Interviewer: What is the target, and where does the binder sit?

Designer: It is a bacterial polymerase beta nucleotidyltransferase domain-containing protein, possibly just one domain of it. The binder, a nanobody, is modelled against a patch of helices with neighbouring strands and loops. Every structure and outcome here is computed, with nothing measured in a lab.

Interviewer: The target sequence is: MSASSREILAELKALLAHRFGEEVQQVMLFGSQSQGTATEDFDYDILVVLQHEYDWRKEKQIINACYHLDLKYDILTDVKVISLNELHSPKGQQPYIVNALQKGMSV

The starting nanobody is: DVQLVESGGGLVQPGGSLRLSCAASESISSLNALAWYRQGPGEQRELVAVIFSGGTTNYADSVKGRFTISRDNAKNMVYLLMSNLRPEDTAVYYCNRIWKGPWGQGTQVTVSS

Folding the sequences together gives this model.
Amino acid sequence: MSASSREILAELKALLAHRFGEEVQQVMLFGSQSQGTATEDFDYDILVVLQHEYDWRKEKQIINACYHLDLKYDILTDVKVISLNELHSPKGQQPYIVNALQKGMSV
Amino acid sequence: DVQLVESGGGLVQPGGSLRLSCAASESISSLNALAWYRQGPGEQRELVAVIFSGGTTNYADSVKGRFTISRDNAKNMVYLLMSNLRPEDTAVYYCNRIWKGPWGQGTQVTVSS
């Protein structure tokens, strides 16, 4: 993970913690940005792990909060959301989720 | 790759307790999530408990309030403290990173009345 990606991830984590408090349990960067293989698109694959079940409104709020960093850094965050309890469900075994949990970086 | 080896299983009576241990071959401090799984006879492997590097834990409903996952980064150990054991907890227990294959041999827990 590059130094600028680490800074962006740290700022994103701080923003989400400020807005959502303890509801946001983990924020992880995965995919090419976490491994330093990024191309010109600079897509940031982000997994946000929430303490409780959530609906589409909460998910949208989290995505919208991340959009502030898209504008600030001229990047594209691709944000996925999962609750702690969903880790035990089929969603927790989807390849995208498993990849983030196994290989994702946090700060 | 980190190798994770389970131990501490055995035969216990219903209501008993066991502590399972998981020894890592190298540092676990950088591993984001570590977990215990179990597989009963003829069943699919299921996630039992997870612990993240920041200390967040979560449990399957069937074990909530009875099992406690912990990690000791200095000793490269993951633990599962099991209390108030029931016959349905009988399984081979595995320690691993989230859904990482291949799986080790596990440690057998048998709860027999």
């Amino acid at each position: 993970m590059s130094a600028s990606s680490r800074e962006i991830l740290a700022e994103l984590k701080a923003l989400l913690a400020h807005r959502f408090g303890e509801e946001v349990q983990q924020v992880m960067l995965f995919g090419s940005q976490s491994q330093g293989t990024a191309t010109e698109d600079f897509d940031y694959d982000i997994l946000v792990v929430l303490q409780h079940e959530y609906d589409w409104r909460k998910e949208k709020q989290i995505i919208n909060a991340c959009y502030h960093l898209d504008l600030k850094y001229d990047i594209l965050t691709d944000v996925k959301v999962i609750s702690l309890n969903e880790l035990h469900s089929p969603k927790g075994q989807q390849p995208y989720i498993v990849n983030a949990l196994q290989k994702g970086m946090s700060v | 790759d980190v190798q994770l080896v389970e131990s501490g299983g055995g035969l216990v009576q219903p209501g008993g307790s066991l502590r399972l241990s998981c020894a890592a071959s190298e540092s676990i401090s950088s591993l984001n999530a570590l977990a215990w799984y179990r597989q009963g006879p003829g069943e699919q492997r299921e996630l039992v408990a997870v612990i993240f590097s920041g200390g967040t834990t979560n449990y399957a409903d069937s074990v909530k309030g009875r099992f406690t996952i912990s990690r000791d980064n200095a000793k490269n150990m993951v633990y599962l403290l099991m209390s108030n054991l029931r016959p349905e907890d009988t399984a081979v227990y595995y320690c691993n990173r989230i859904w990482k294959g291949p799986w080790g041999q596990g440690t057998q827990v048998t709860v027999s009345s």

Numbering runs sequentially along each chain, not by an antibody scheme. Would the binder bind better or worse after S53L?

Designer: Better, by prediction. S53 in CDR2 only grazes target S106, leucine finds no steady partner, and binder N32 loses contact with target M28. The contacts don't explain the gain. S53L is kept in the parent, the best design so far, against which each new trial is judged.

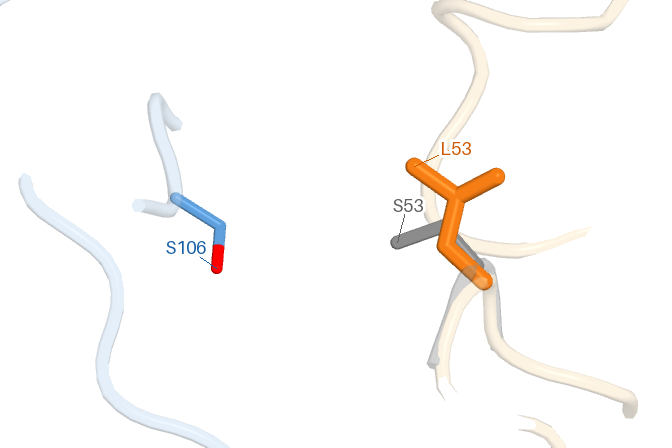
S53L beside target S106, with the old side chain gray, the new one orange and the target's residues blue. The close-ups each come from a single predicted structure, whose polar contacts are dashed; the description keeps to bonds found in a majority of the models.

Interviewer: Is the I98G variant a stronger binder than the parent?

Designer: No, it is predicted to be far weaker. I98 in CDR3 rests against target L101 and makes a backbone hydrogen bond to target Q102. Glycine keeps neither contact, the binder shifts, and its framework residue L47 loses contacts with target L87 and H88. The hydrophobic side chain seems to anchor the pose.

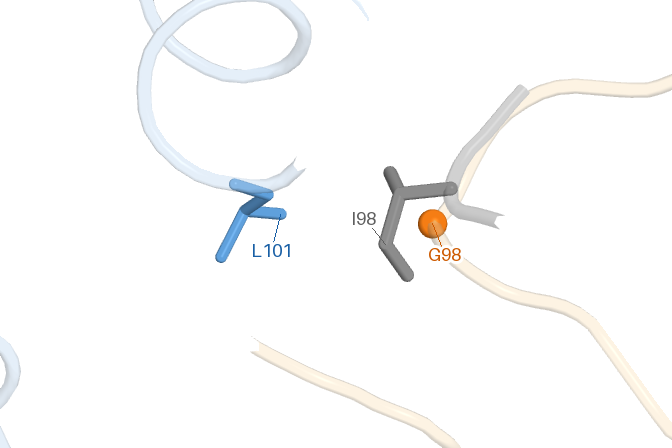
I98G with target L101.

Interviewer: So if I introduce F52M, does binding go down?

Designer: No, predicted binding holds steady. F52 in CDR2 lies against target Q26, L84, L87 and L101, while methionine meets target V49 and L84. Binder N32 gains hydrogen bonds to the target backbone, which may compensate. The parent keeps phenylalanine.

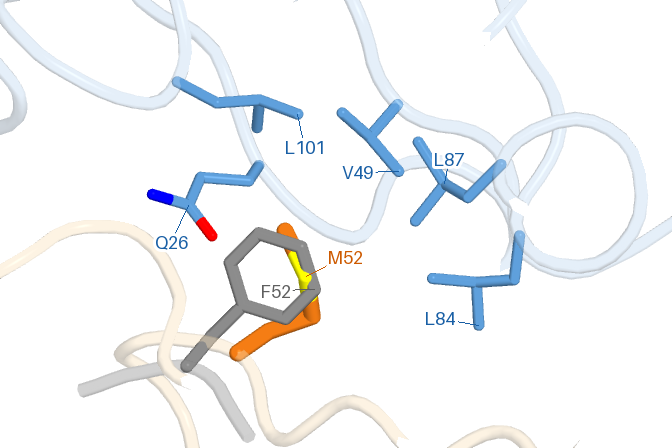
F52M among target Q26, V49, L84, L87 and L101.

Interviewer: Should R97S be avoided?

Designer: Yes, computed binding drops sharply. R97 in CDR3 hydrogen-bonds to the backbone of target Q102, and serine, probably too short to reach, makes no steady contact. The binder moves, and its L47 and F52 both leave target L87.

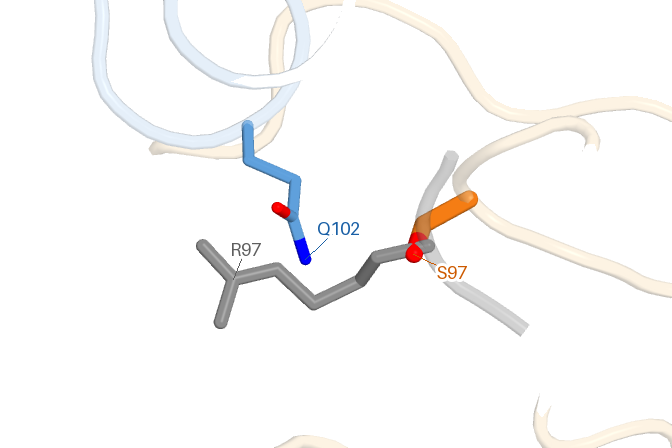
R97S with target Q102.

Interviewer: Will T56Q let the binder engage the target more strongly?

Designer: No, much less strongly in the prediction. T56 in CDR2 hydrogen-bonds to target Q25 and nestles against both Q25 and L84. Glutamine bonds to target Q26 and the Q25 backbone but loses that close fit, and binder N58 and R97 each lose a hydrogen bond. Its new polar contacts apparently cannot replace threonine's packing.

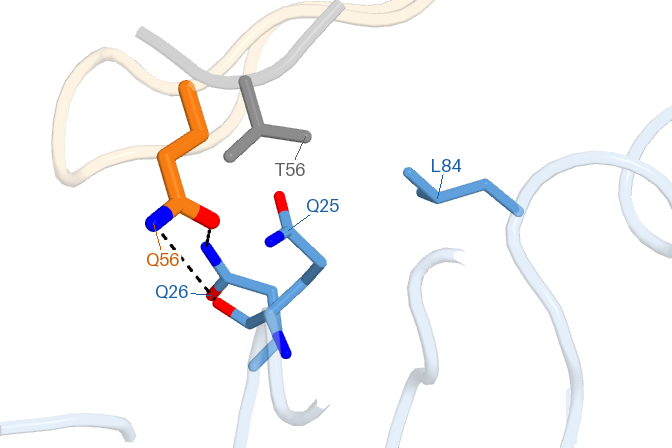
T56Q with target Q25, Q26 and L84.

Interviewer: Would binding be better or worse after Y59W?

Designer: Worse, the prediction suggests. Either residue at this CDR2 position makes a backbone hydrogen bond to target H88, so the contacts leave the decline unexplained.

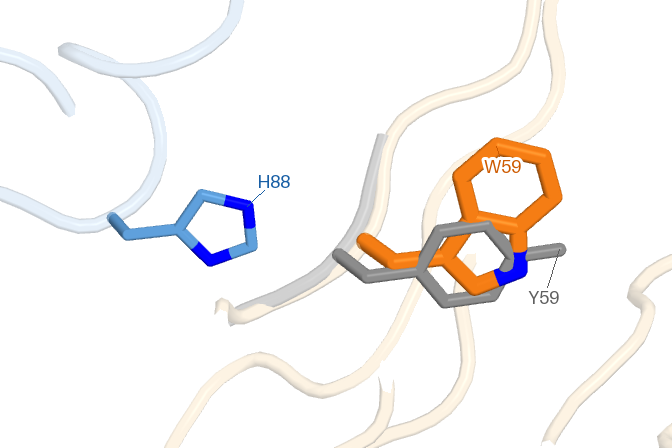
Y59W beside target H88.

Interviewer: Is the K100L variant a stronger binder than the parent?

Designer: No, it is expected to be weaker. Lysine and leucine at this CDR3 position both lean on target Q102, but with leucine, binder R97 loses its bond to the Q102 backbone. The cost may therefore be indirect.

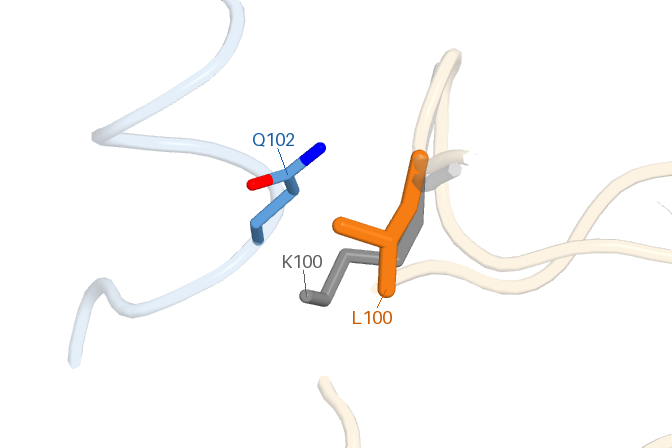
K100L with target Q102.

Interviewer: If I introduce I98V, does binding go down?

Designer: No, it is predicted to hold steady. Valine preserves the contact with target L101 and the backbone bond to target Q102. A slightly smaller branched hydrophobic side chain seems sufficient, though the parent keeps isoleucine.

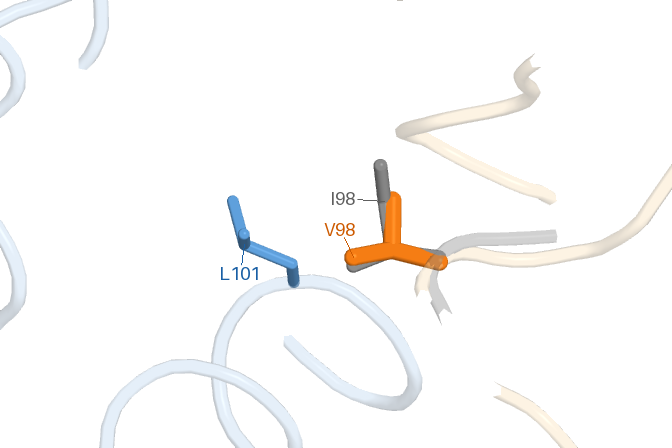
I98V beside target L101.

Interviewer: Should W99Y be avoided?

Designer: Yes, modelled binding drops. W99 in CDR3 lies against target Q93 and V98. Tyrosine does too, and adds hydrogen bonds with target L87 and Q102. Those extra bonds don't bring a better result, perhaps because tryptophan's broader ring covers this surface more fully.

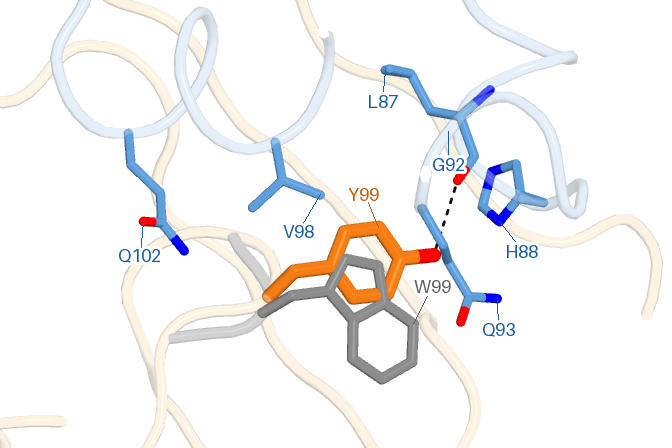
W99Y among target L87, H88, G92, Q93, V98 and Q102.

Interviewer: Will F52W let the binder engage more strongly?

Designer: No, far less strongly, as computed. Tryptophan retains target Q26 and L101 and reaches V49, but gives up L84 and L87. The pose changes and binder T56 loses its hold on target Q25. The larger ring is probably too bulky here.

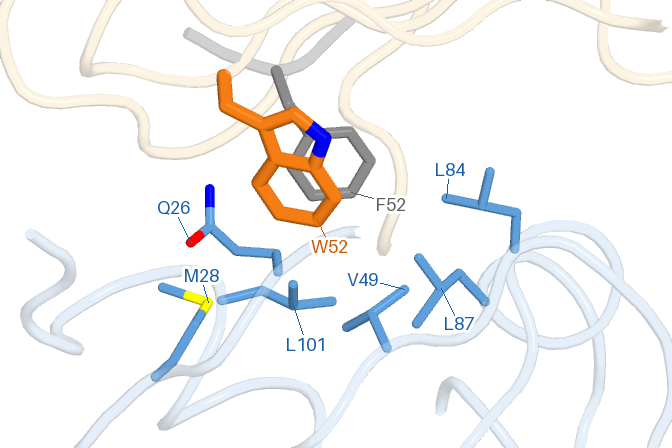
F52W among target Q26, M28, V49, L84, L87 and L101.

Interviewer: Would the binder do better or worse with R97H?

Designer: Predicted binding is much worse. Histidine only brushes target Q102, without arginine's bond to its backbone, and the binder slips away from target L87, as it does with serine. Both replacements suggest that arginine's reach and hydrogen-bonding tip matter.

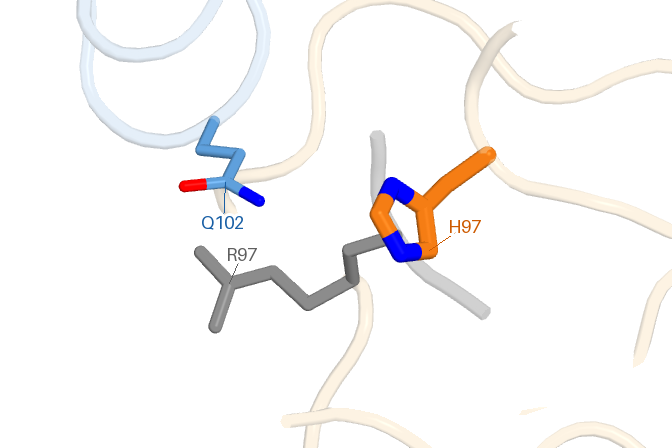
R97H beside target Q102.

Interviewer: Is the I98S variant stronger than the parent?

Designer: No, far weaker by prediction. Serine merely skims target V98 and L101, the backbone bond to target Q102 disappears, and the binder shifts. Alongside glycine and valine, this points to a need for nonpolar bulk against the target's leucine.

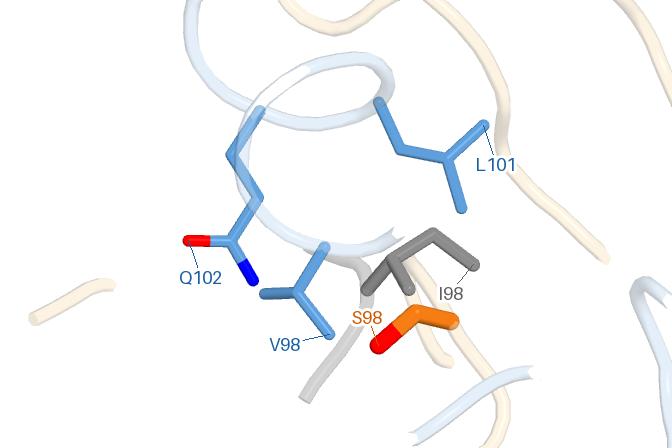
I98S with target V98, L101 and Q102.

Interviewer: So if I introduce T56N, does binding go down?

Designer: Yes, it is predicted to drop steeply. Asparagine bonds to the backbone of target Q25 but, like glutamine, loses the snug contact with target Q25 and L84. Threonine probably suits this spot because it offers a hydroxyl for bonding and a methyl group for packing.

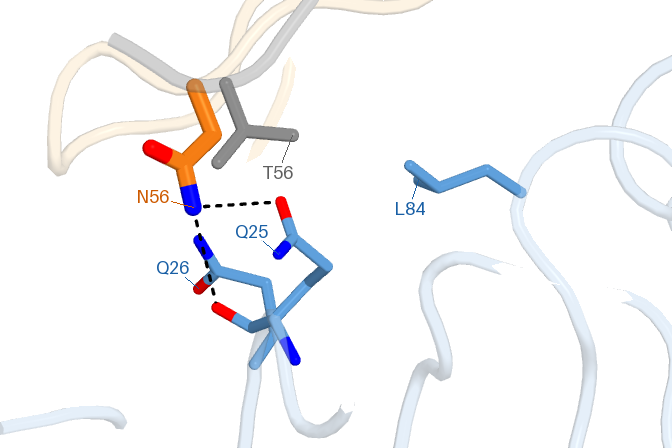
T56N with target Q25, Q26 and L84.

Interviewer: Should N58S be avoided?

Designer: No, it boosts predicted binding. N58 in CDR2 touches target L84 and hydrogen-bonds to target N85 and H88. Serine keeps L84 and H88, while the binder's framework K64 takes over bonding to N85. The smaller residue may make room for that exchange, although binder F52 and K100 ease away from target L84 and Q102, respectively. The parent becomes S53L+N58S.

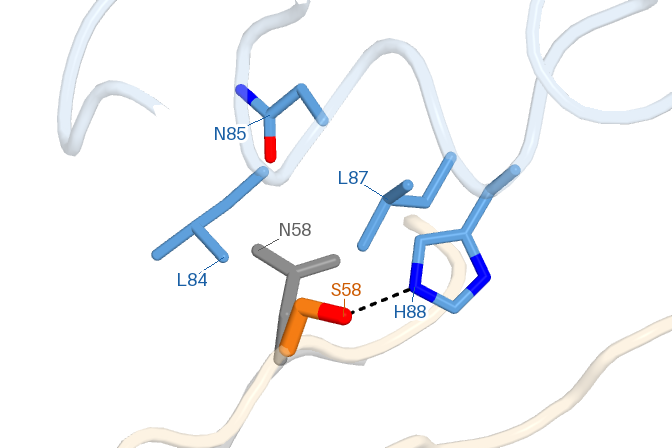
N58S among target L84, N85, L87 and H88.

Interviewer: Will S58R let the binder engage the target more strongly?

Designer: No, it is expected to engage far less strongly. Serine sits against target L84 and bonds to H88, whereas with arginine the binder cannot be placed reliably. Crowding is plausible, but there are no trustworthy new contacts to confirm it.

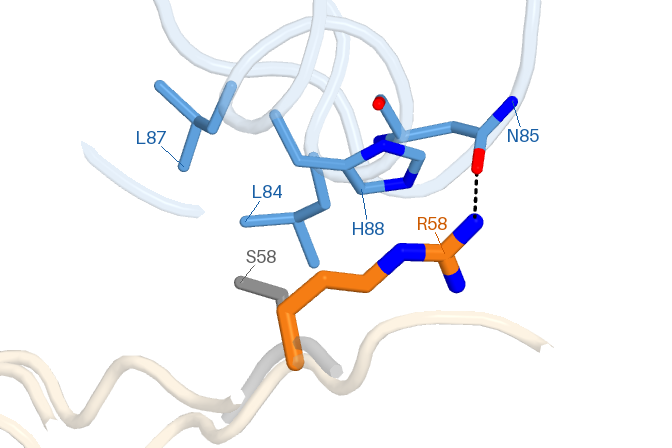
S58R with target L84, N85, L87 and H88.

Interviewer: Would binding be better or worse after F52V?

Designer: Worse, according to the prediction. Valine touches only target L84, where phenylalanine spans Q26, L87 and L101, and binder K64 loses its bond to target N85. Binder N32 gains contacts, as with methionine, but valine may be too short for that to suffice.

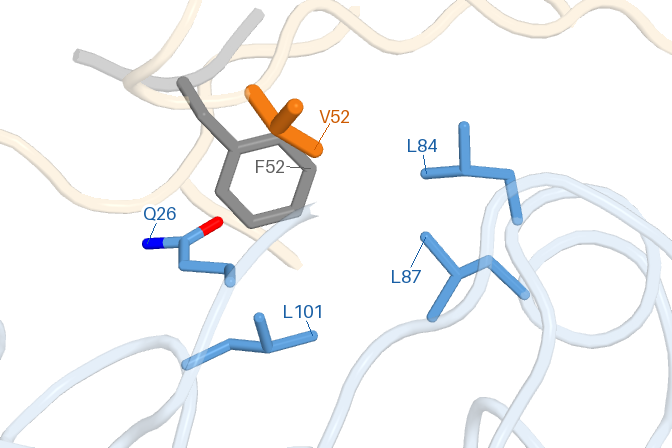
F52V among target Q26, L84, L87 and L101.

Interviewer: Is the K100A variant a stronger binder than the parent?

Designer: No, the two are predicted to be equivalent. In this parent, lysine only grazes target Q102, as does alanine. Lysine stays, but it looks dispensable, so the earlier decline may reflect leucine itself or the different parent.

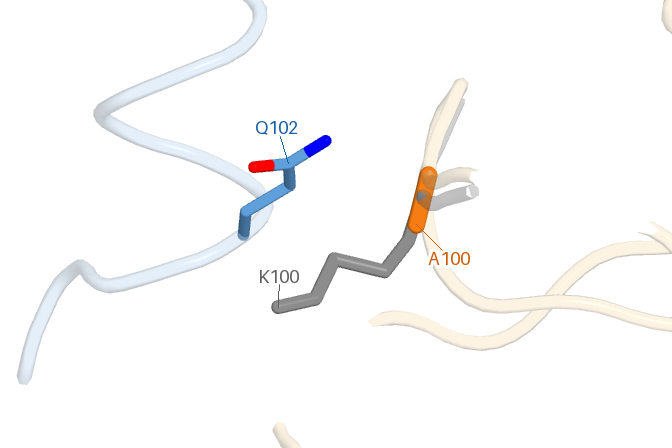
K100A beside target Q102.

Interviewer: If I introduce G101E, does binding go down?

Designer: No, computed binding goes up. Neither residue at this CDR3 position makes steady contact with the target, so the contacts offer no explanation. Glutamate might restrict the loop's flexibility or help through its charge, but that is conjecture. The parent becomes S53L+N58S+G101E.

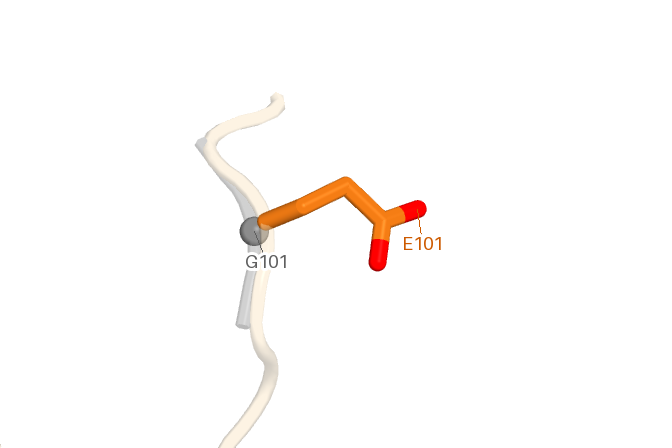
G101E, with no target residue close enough to draw.

Interviewer: Should L31I be avoided?

Designer: Not necessarily; it is predicted to be neutral. Neither side chain at this CDR1 position steadily touches the target, and the two are chemically alike, which probably explains the similar result. The parent keeps leucine.

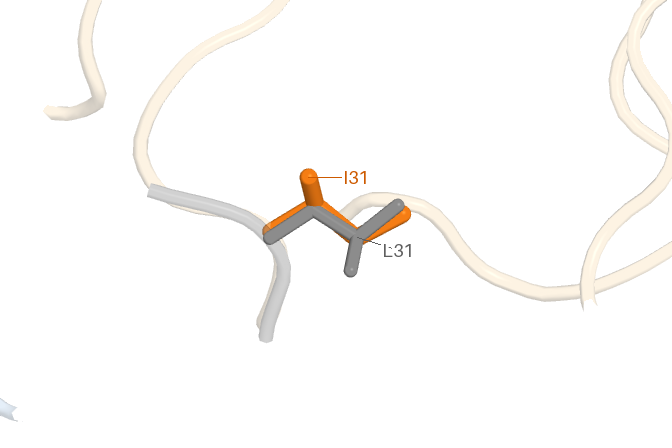
L31I, with no target residue near enough to show.

Interviewer: Which design comes out best overall?

Designer: S53L+N58S+G101E, which is predicted to bind far better than the starting nanobody and has a confidently modelled interface. Its sequence is: DVQLVESGGGLVQPGGSLRLSCAASESISSLNALAWYRQGPGEQRELVAVIFLGGTTSYADSVKGRFTISRDNAKNMVYLLMSNLRPEDTAVYYCNRIWKEPWGQGTQVTVSS

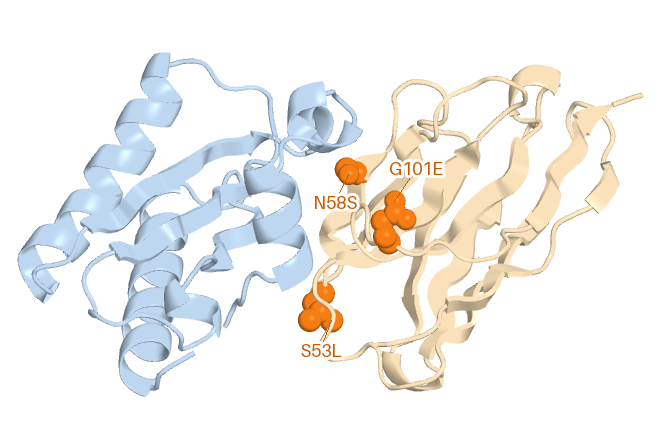
The whole final complex, with the target pale blue, the binder pale orange and the side chains that differ from the start as orange spheres.

Interviewer: What does this target want from a binder?

Designer: The predictions favor well-sized hydrophobic side chains against target L84, L87, V98 and L101, bordered by hydrogen bonds. In the binder's CDR3, that means arginine at 97 to reach the target's Q102 backbone, isoleucine or valine at 98, and tryptophan over tyrosine at 99. In CDR2, they favor phenylalanine or methionine at 52, threonine at 56 and a small serine at 58. The binder's framework contributes too, with L47 against target L87 and H88, and K64 bonded to target N85, though neither is varied here. Binder L53 and E101 are favored for reasons the contacts don't reveal.

The predictions argue against serine or histidine at binder position 97, glycine or serine at 98, and tryptophan at 52, all of which displace the binder. They also disfavor valine at 52, amide side chains at 56, arginine at 58, tryptophan at 59 and leucine at 100. At this site, they tend to reward a close fit more than an added hydrogen bond.